Editing a minibinder against a CZB domain-containing protein

The target is a CZB domain-containing protein from Sessilibacter corallicola.

Target sequence: MSEEVYWQVINAKKAHRKWIGYAQLLIERGEVDEEMVPTNETECCFGQWYYSEGQQLIDIPVFKEIGLVHEQLHAKYNEIFAILFREEESGLFAKLFGKKTKVSDEDLMKAKSKCHELNTLSHQLTDKINLLIKEMKLKEA

Starting minibinder sequence: SPSRRERFIAIVLERARAILKANPGLTWEQVSALVELPGLDALDDPLDGSIQELFAESDARARELYEEAQAQ

A model of the two together, with the target as the first chain:
Amino acid sequence: MSEEVYWQVINAKKAHRKWIGYAQLLIERGEVDEEMVPTNETECCFGQWYYSEGQQLIDIPVFKEIGLVHEQLHAKYNEIFAILFREEESGLFAKLFGKKTKVSDEDLMKAKSKCHELNTLSHQLTDKINLLIKEMKLKEA
Amino acid sequence: SPSRRERFIAIVLERARAILKANPGLTWEQVSALVELPGLDALDDPLDGSIQELFAESDARARELYEEAQAQ
Repeated sequence: MSEEVYWQVINAKKAHRKWIGYAQLLIERGEVDEEMVPTNETECCFGQWYYSEGQQLIDIPVFKEIGLVHEQLHAKYNEIFAILFREEESGLFAKLFGKKTKVSDEDLMKAKSKCHELNTLSHQLTDKINLLIKEMKLKEA
Repeated sequence: SPSRRERFIAIVLERARAILKANPGLTWEQVSALVELPGLDALDDPLDGSIQELFAESDARARELYEEAQAQ
């Protein structure tokens, strides 16, 4: 296994950490931003790697587990996105009144509760990525 | 007390120092990739700037440590 592939995994892990950081902050603000936090698992930077160059690692058992957790993570984020997304809030009116008029306190609390579950899945994903790195080194020895 | 931004940056710098000490000879790009960003859920005050600016500042500050380490 080449050193290039090792650094691909390290970079993909970092990309996921950025994705979750953006998501956490946006959720705290009751906001969404599909460019910074893609909802589709194949469009985030981690997912782009996983479903392309990452596939060369398919023979390592934990690799498939990573995909399952990643799908669960995006499914959870889509639940949060559905709570926070407000199409009527994109006009001049929404800009004048800010996010306090966009999302109810009840919905914001629901989104924050689900964010705890999202963070748990992110930790699980990170742990499995670390195991992938360990398994890659074992196959090399 | 330090702001949420200041605490985030302090953690990044602590992690960068540890990486530099344990891994002499890495490129900046490799050091940057290894620095894990802290979670925002442990910080309890509002962030007063954009997340992009926070990531860029933390990265720039960690790069300064890298360059200082290379000069020694």

All structures and binding effects here are computational predictions, not experimental measurements.

1. The first candidate carries V35Q and F55W, and is predicted to impair binding relative to the starting design, which remains the baseline. Binder Val35, in a loop, makes a backbone hydrogen bond with target Lys14, while Phe55 in binder helix 3 rests against target Lys18 and Tyr22. The candidate cannot be placed reliably on the target, so its contacts are unknown. Tryptophan may be too bulky here, or glutamine may alter the loop's shape.

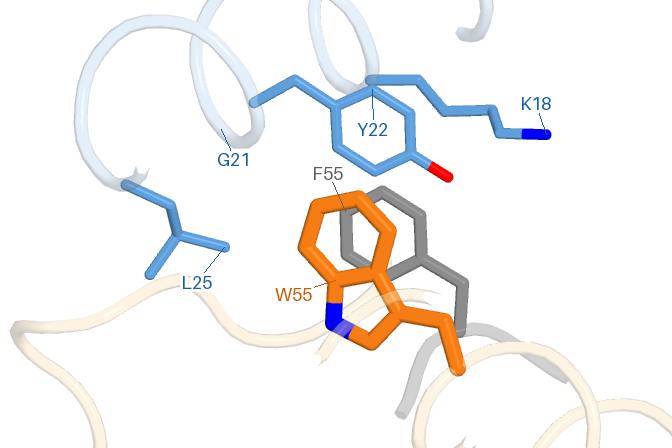
F55W beside target Lys18, Gly21, Tyr22 and Leu25, with the old side chain in gray, the new one in orange and target residues in blue. Only one of the repeated predictions is pictured each time, with dashes for its possible hydrogen bonds; only those that persist from model to model count as bonds in the text.

2. With S32L and A33V, both in binder helix 2, predicted affinity decreases. In the baseline, binder Ser32 has a backbone hydrogen bond with target Lys14, and its neighbor Ala33 grazes target Trp7, Ile10, Asn11 and Lys14. No dependable bound arrangement emerges for the candidate, which is dropped. One inference is that small side chains let this helix approach the target closely.

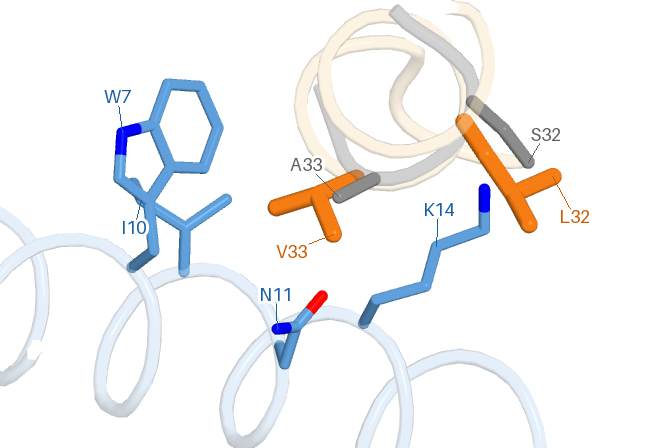
S32L and A33V overlaid on the baseline pose, near target Trp7, Ile10, Asn11 and Lys14.

3. The loop edits L26F and L40S leave predicted affinity about the same, and neither is kept. Binder Leu26 only brushes target Trp7, whereas binder Leu40 covers target Gly21. Serine gives up most of that nonpolar bulk, but the candidate's placement is uncertain, and the contacts do not explain why so little changes.

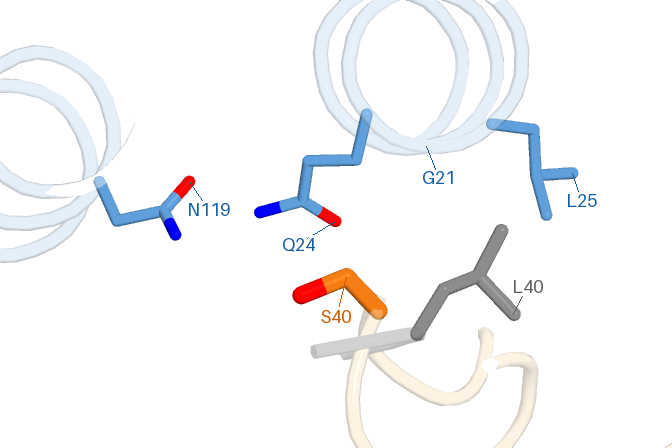
L40S with target Gly21, Gln24, Leu25 and Asn119.

4. Combining E36Q with Q52E is predicted to impair binding, so the baseline stands. Binder loop residue Glu36 forms a salt bridge with target Lys13, and Gln52 in binder helix 3 lies against target Tyr22 and Met36. Glutamine at position 36 lacks the charge for that bridge, a plausible cost. Without a trustworthy model of the new complex or a single-edit comparison, neither edit can be singled out.

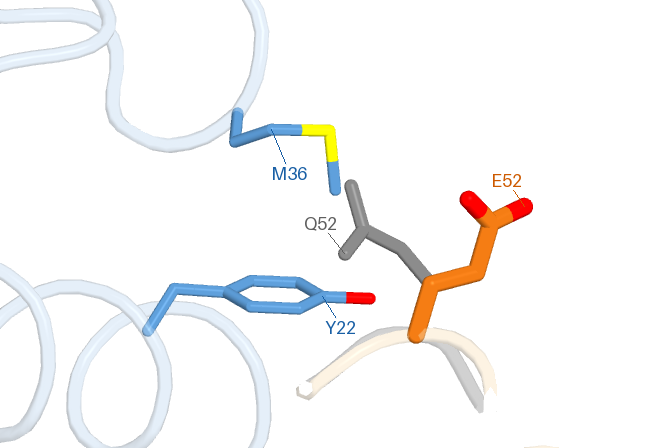
Q52E superimposed on the baseline pose, beside target Tyr22 and Met36.

5. Next come Q30M and G39S, and predicted affinity decreases. Gln30 in binder helix 2 leans on target Trp7, and binder loop residue Gly39 has only a glancing contact with target Arg17. Methionine often suits an aromatic neighbor, while replacing glycine restricts the shapes a loop can take. That restriction might matter, but the binding mode is unresolved. Both edits are discarded.

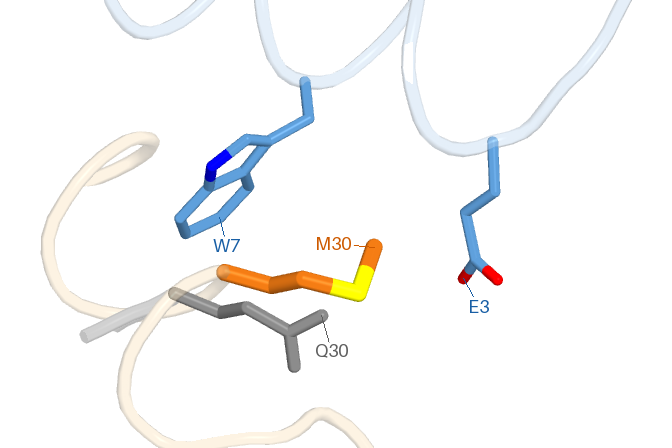
Q30M near target Glu3 and Trp7.

6. The pair V35Y and Q52Y is predicted to impair binding and is set aside. Large aromatic rings replace binder Val35, which has the backbone hydrogen bond with target Lys14, and binder Gln52, which touches target Tyr22 and Met36. A bigger side chain adds nothing directly to a backbone bond. Crowding at either site is possible, though the candidate has no well-defined position on the target to confirm it.

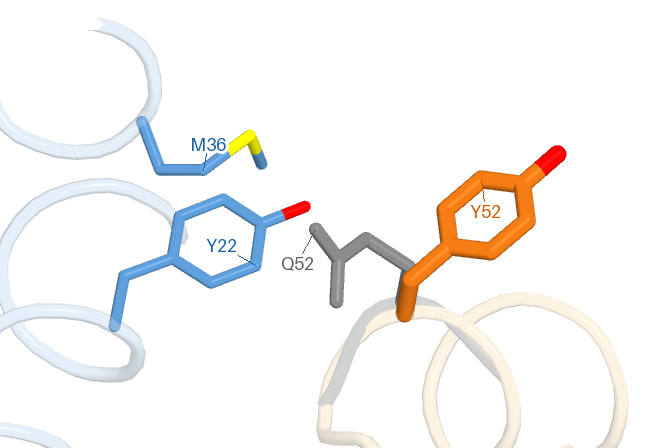
Q52Y laid onto the baseline pose, with target Tyr22 and Met36.

7. When R4S accompanies L37K, predicted affinity decreases and the baseline is retained. Arg4 in binder helix 1 forms a salt bridge with target Glu28, which serine cannot reproduce. Binder loop residue Leu37 nestles against target Lys14 and Lys18, so lysine would bring a positive charge close to like charges. Both effects are reasonable inferences, but the new contacts cannot be assigned.

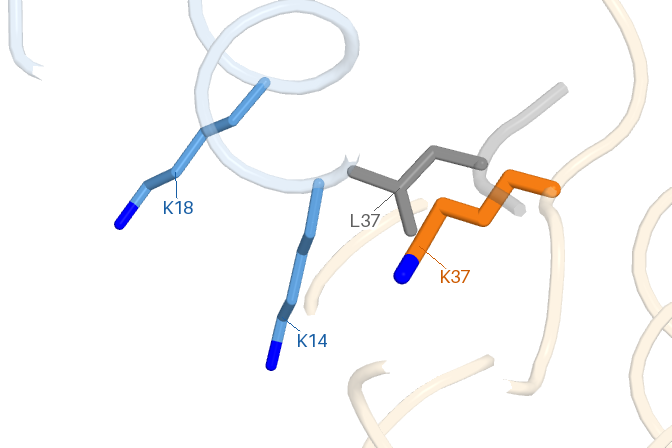
L37K beside target Lys14 and Lys18.

8. A candidate with L40F and Q52D is predicted to improve binding and becomes the baseline. In the binder loop, Phe40 still covers target Gly21 and adds packing and a backbone hydrogen bond with target Gln24. Glycine leaves an open patch on a helix, which a broad ring may fill well. Binder Asp52 gives up the contact with target Met36, but stays against target Tyr22 and now hydrogen-bonds to it. Its short carboxylate side chain may be well placed for the tyrosine hydroxyl. Either edit, or both, could supply the gain.

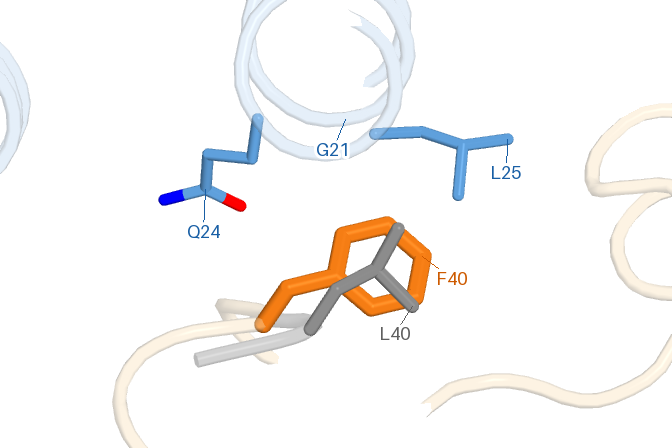
L40F with target Gly21, Gln24 and Leu25.

9. Adding E36R and P38M to this baseline makes predicted affinity decrease sharply, and neither is carried forward. Binder Glu36 now only skims target Lys13, Arg17 and Thr126, and binder Pro38 brushes target Arg17. The candidate settles into no reliable pose. Arginine could be repelled by this basic patch, and losing proline could loosen the loop, so light contact need not mean that a position is free to change.

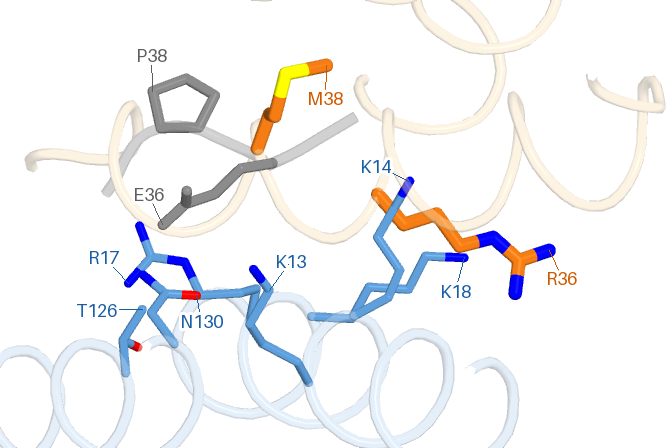
E36R and P38M overlaid on the baseline pose, with target Lys13, Lys14, Arg17, Lys18, Thr126 and Asn130.

10. With F8Y and D41E, predicted affinity increases greatly, and both edits join the baseline. Position 8 in binder helix 1 has no lasting target contact as either residue. Binder loop residue Asp41 touches target Asn119 and hydrogen-bonds to target His123. Glu41 keeps both interactions, adds packing against that histidine and gains a hydrogen bond to target Gln24. Its extra methylene appears to let it span these polar partners, although an indirect contribution from F8Y cannot be excluded.

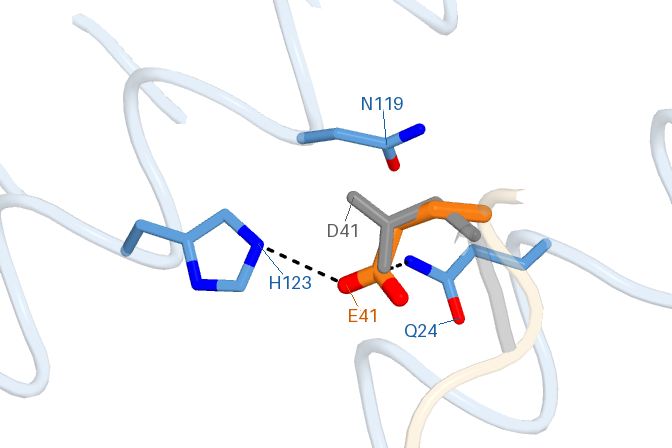
D41E with target Gln24, Asn119 and His123.

11. Together, R4N and L37D are predicted to impair binding severely, leaving the baseline as it is. Asparagine cannot maintain binder Arg4's salt bridge with target Glu28. Binder Leu37 lies against target Lys14 and Lys18 and has a backbone hydrogen bond with target Arg17. Aspartate looks complementary in charge, yet no credible complex results. Since candidates with either charge at position 37 fare worse, packing on the lysines' hydrocarbon stems may be what counts, though both also lose Arg4.

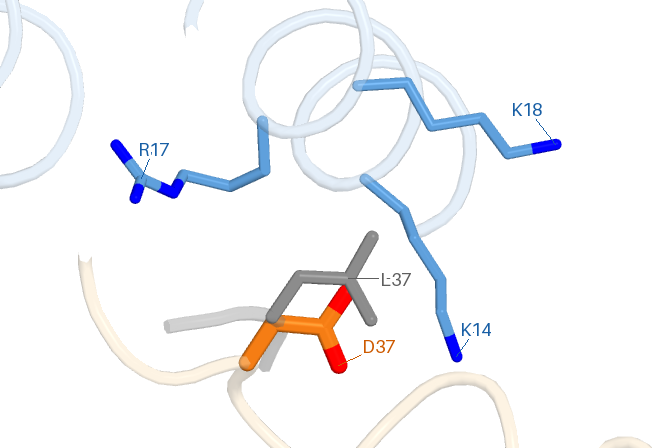
L37D near target Lys14, Arg17 and Lys18.

12. The edits F40Y and F55W bring a large decrease in predicted affinity and are dropped. Binder Tyr40 keeps the contacts with target Gln24 and Leu25, and now touches and hydrogen-bonds to target Glu28. Binder Trp55 stays on target Tyr22 and reaches Lys18. However, both rings leave target Gly21, which the phenylalanines cover. Binder Arg4 also loses its salt bridge with target Glu28, while binder Glu41 and Ile51 lose packing on target Asn119 and Leu26, respectively. The larger rings seem to disturb the wider fit more than a new hydrogen bond can repay.

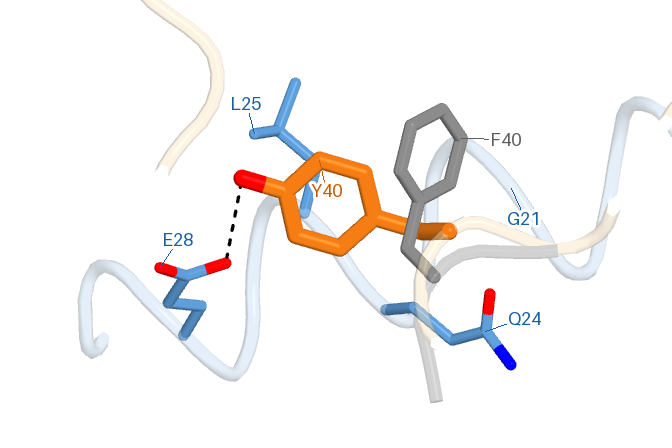
F40Y with target Gly21, Gln24, Leu25 and Glu28.

13. Introducing A33E and E41L is predicted to impair binding strongly, and the baseline holds. Binder Glu33 packs against target Ile10 and Asn11, which alanine merely grazes. Binder Leu41, however, cannot make glutamate's side-chain hydrogen bonds to target Gln24 and His123, and only brushes target Gln24 and Cys115. Elsewhere, binder Phe55 gains target Lys18, but binder Leu34 loses target Ile10, and binder Ile51 loses target Leu26 and Arg29. The missing polar links at position 41 are a likely cause, though they are not tested alone.

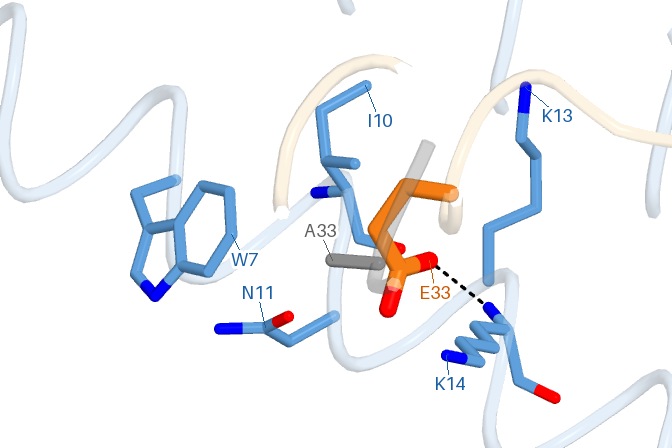
A33E beside target Trp7, Ile10, Asn11, Lys13 and Lys14.

14. For the neighboring edits F40I and E41T, predicted affinity decreases steeply, so neither is kept. Binder Ile40 retains packing on target Gly21 and Leu25, but holds target Gln24 only by the backbone hydrogen bond. Binder Thr41 loses glutamate's partners and just skims target Glu28, suggesting that polarity without reach is insufficient. At target Lys14, binder Ser32 gains a hydrogen bond as binder Val35 loses its own. Binder Ile51 trades target Leu26 and Arg29 for Gly21, and binder Phe55 picks up target Lys18. These gains apparently do not offset the losses.

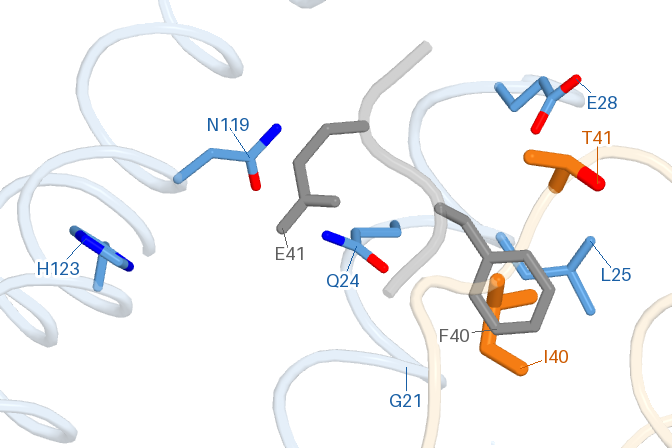
F40I and E41T with target Gly21, Gln24, Leu25, Glu28, Asn119 and His123.

15. A candidate bearing Q30Y and P38E is predicted to impair binding greatly and is discarded. Binder Gln30 rests on target Trp7, and binder Pro38 lightly touches target Arg17. Aromatic stacking and a salt bridge both seem possible on paper, but the complex is too uncertain to show either. Tyrosine may be too large, or the loop may depend on proline's rigidity.

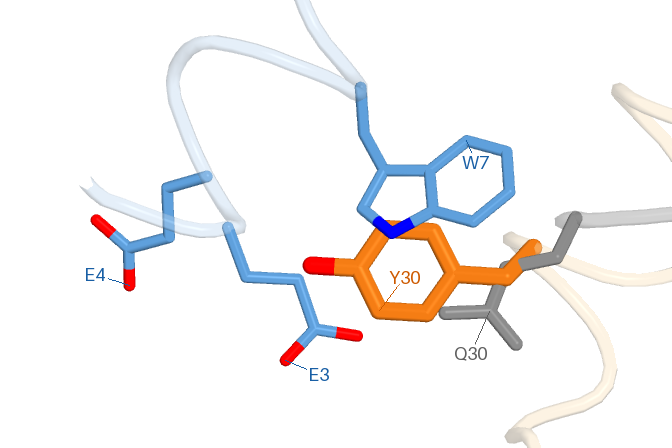
Q30Y near target Glu3, Glu4 and Trp7.

16. With the loop edits P38W and D48Y, predicted affinity decreases by a wide margin, and the baseline stays. Binder Pro38 has only its slight contact with target Arg17, and binder Asp48 has no persistent target partner. The candidate cannot be positioned with confidence, and direct contacts do not explain the loss. Every candidate replacing Pro38 fares far worse, which hints at a role in loop shape, although each carries a second edit.

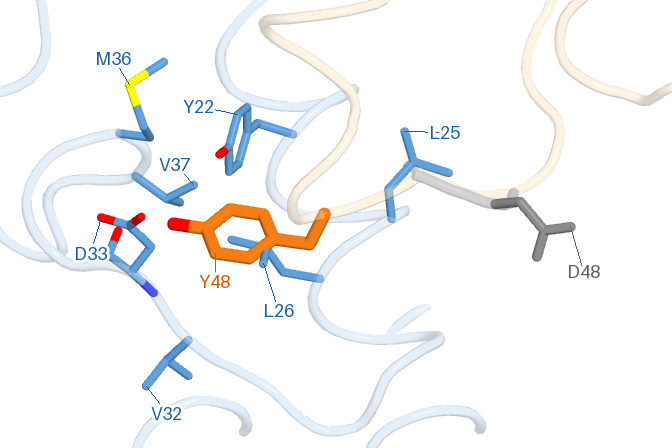
D48Y superimposed on the baseline pose, with target Tyr22, Leu25, Leu26, Val32, Asp33, Met36 and Val37.

17. Pairing L37I with I51E is predicted to impair binding severely, and both are rejected. Ile51 in binder helix 3 sits among target Tyr22, Leu25, Leu26 and Arg29. Burying a carboxylate in this largely nonpolar patch is probably costly despite the nearby arginine. At binder position 37, isoleucine branches closer to the backbone than leucine and might disturb the contacts with target Lys14, Arg17 and Lys18. No dependable structure is available to distinguish these explanations.

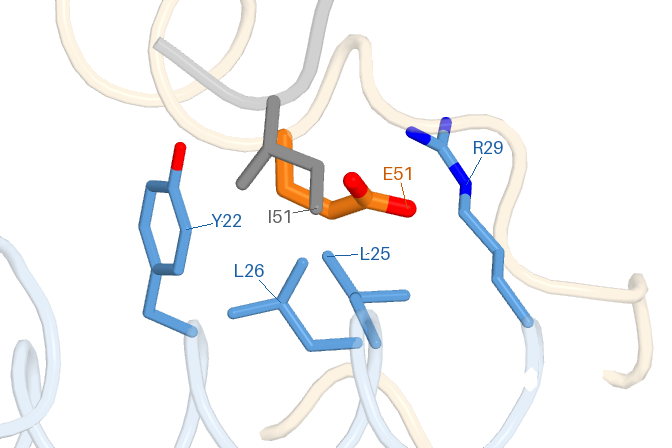
I51E laid onto the baseline pose, with target Tyr22, Leu25, Leu26 and Arg29.

The best design overall is candidate 10, which carries F8Y, L40F, D41E and Q52D and has far higher predicted affinity than the start.

Final minibinder sequence: SPSRRERYIAIVLERARAILKANPGLTWEQVSALVELPGFEALDDPLDGSIDELFAESDARARELYEEAQAQ

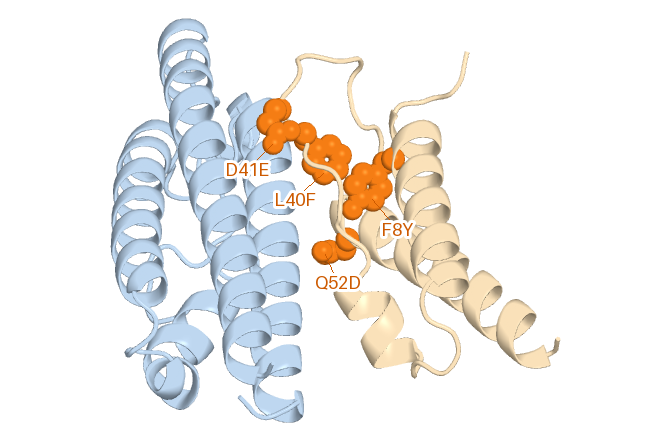
The whole final complex, with the target in pale blue, the binder in pale orange and side chains that differ from the start as orange spheres.

The predictions favor a closely fitted nonpolar center. Binder Phe40 and Phe55 cover target Gly21, binder Leu47 and Ile51 meet the patch around target Leu25, and binder Leu37 lies along target Lys14 and Lys18. Around this center they favor polar side chains of suitable length: glutamate at binder position 41 to reach target Gln24 and His123, aspartate at 52 for target Tyr22, and arginine at 4 for target Glu28. Binder Gln30 and Leu34 cover target Trp7. Backbone hydrogen bonds tie binder Ser32 and Val35 to target Lys14, and binder Leu47 and Gly49 to target Arg29.

Because the edits come in pairs, preferences at single positions remain inferences. With that caution, the predictions favor keeping binder Pro38 and small residues at 32 and 33. They also favor avoiding charge at 37 and 51, rings larger than phenylalanine at 40 and 55, and short or nonpolar side chains at 41.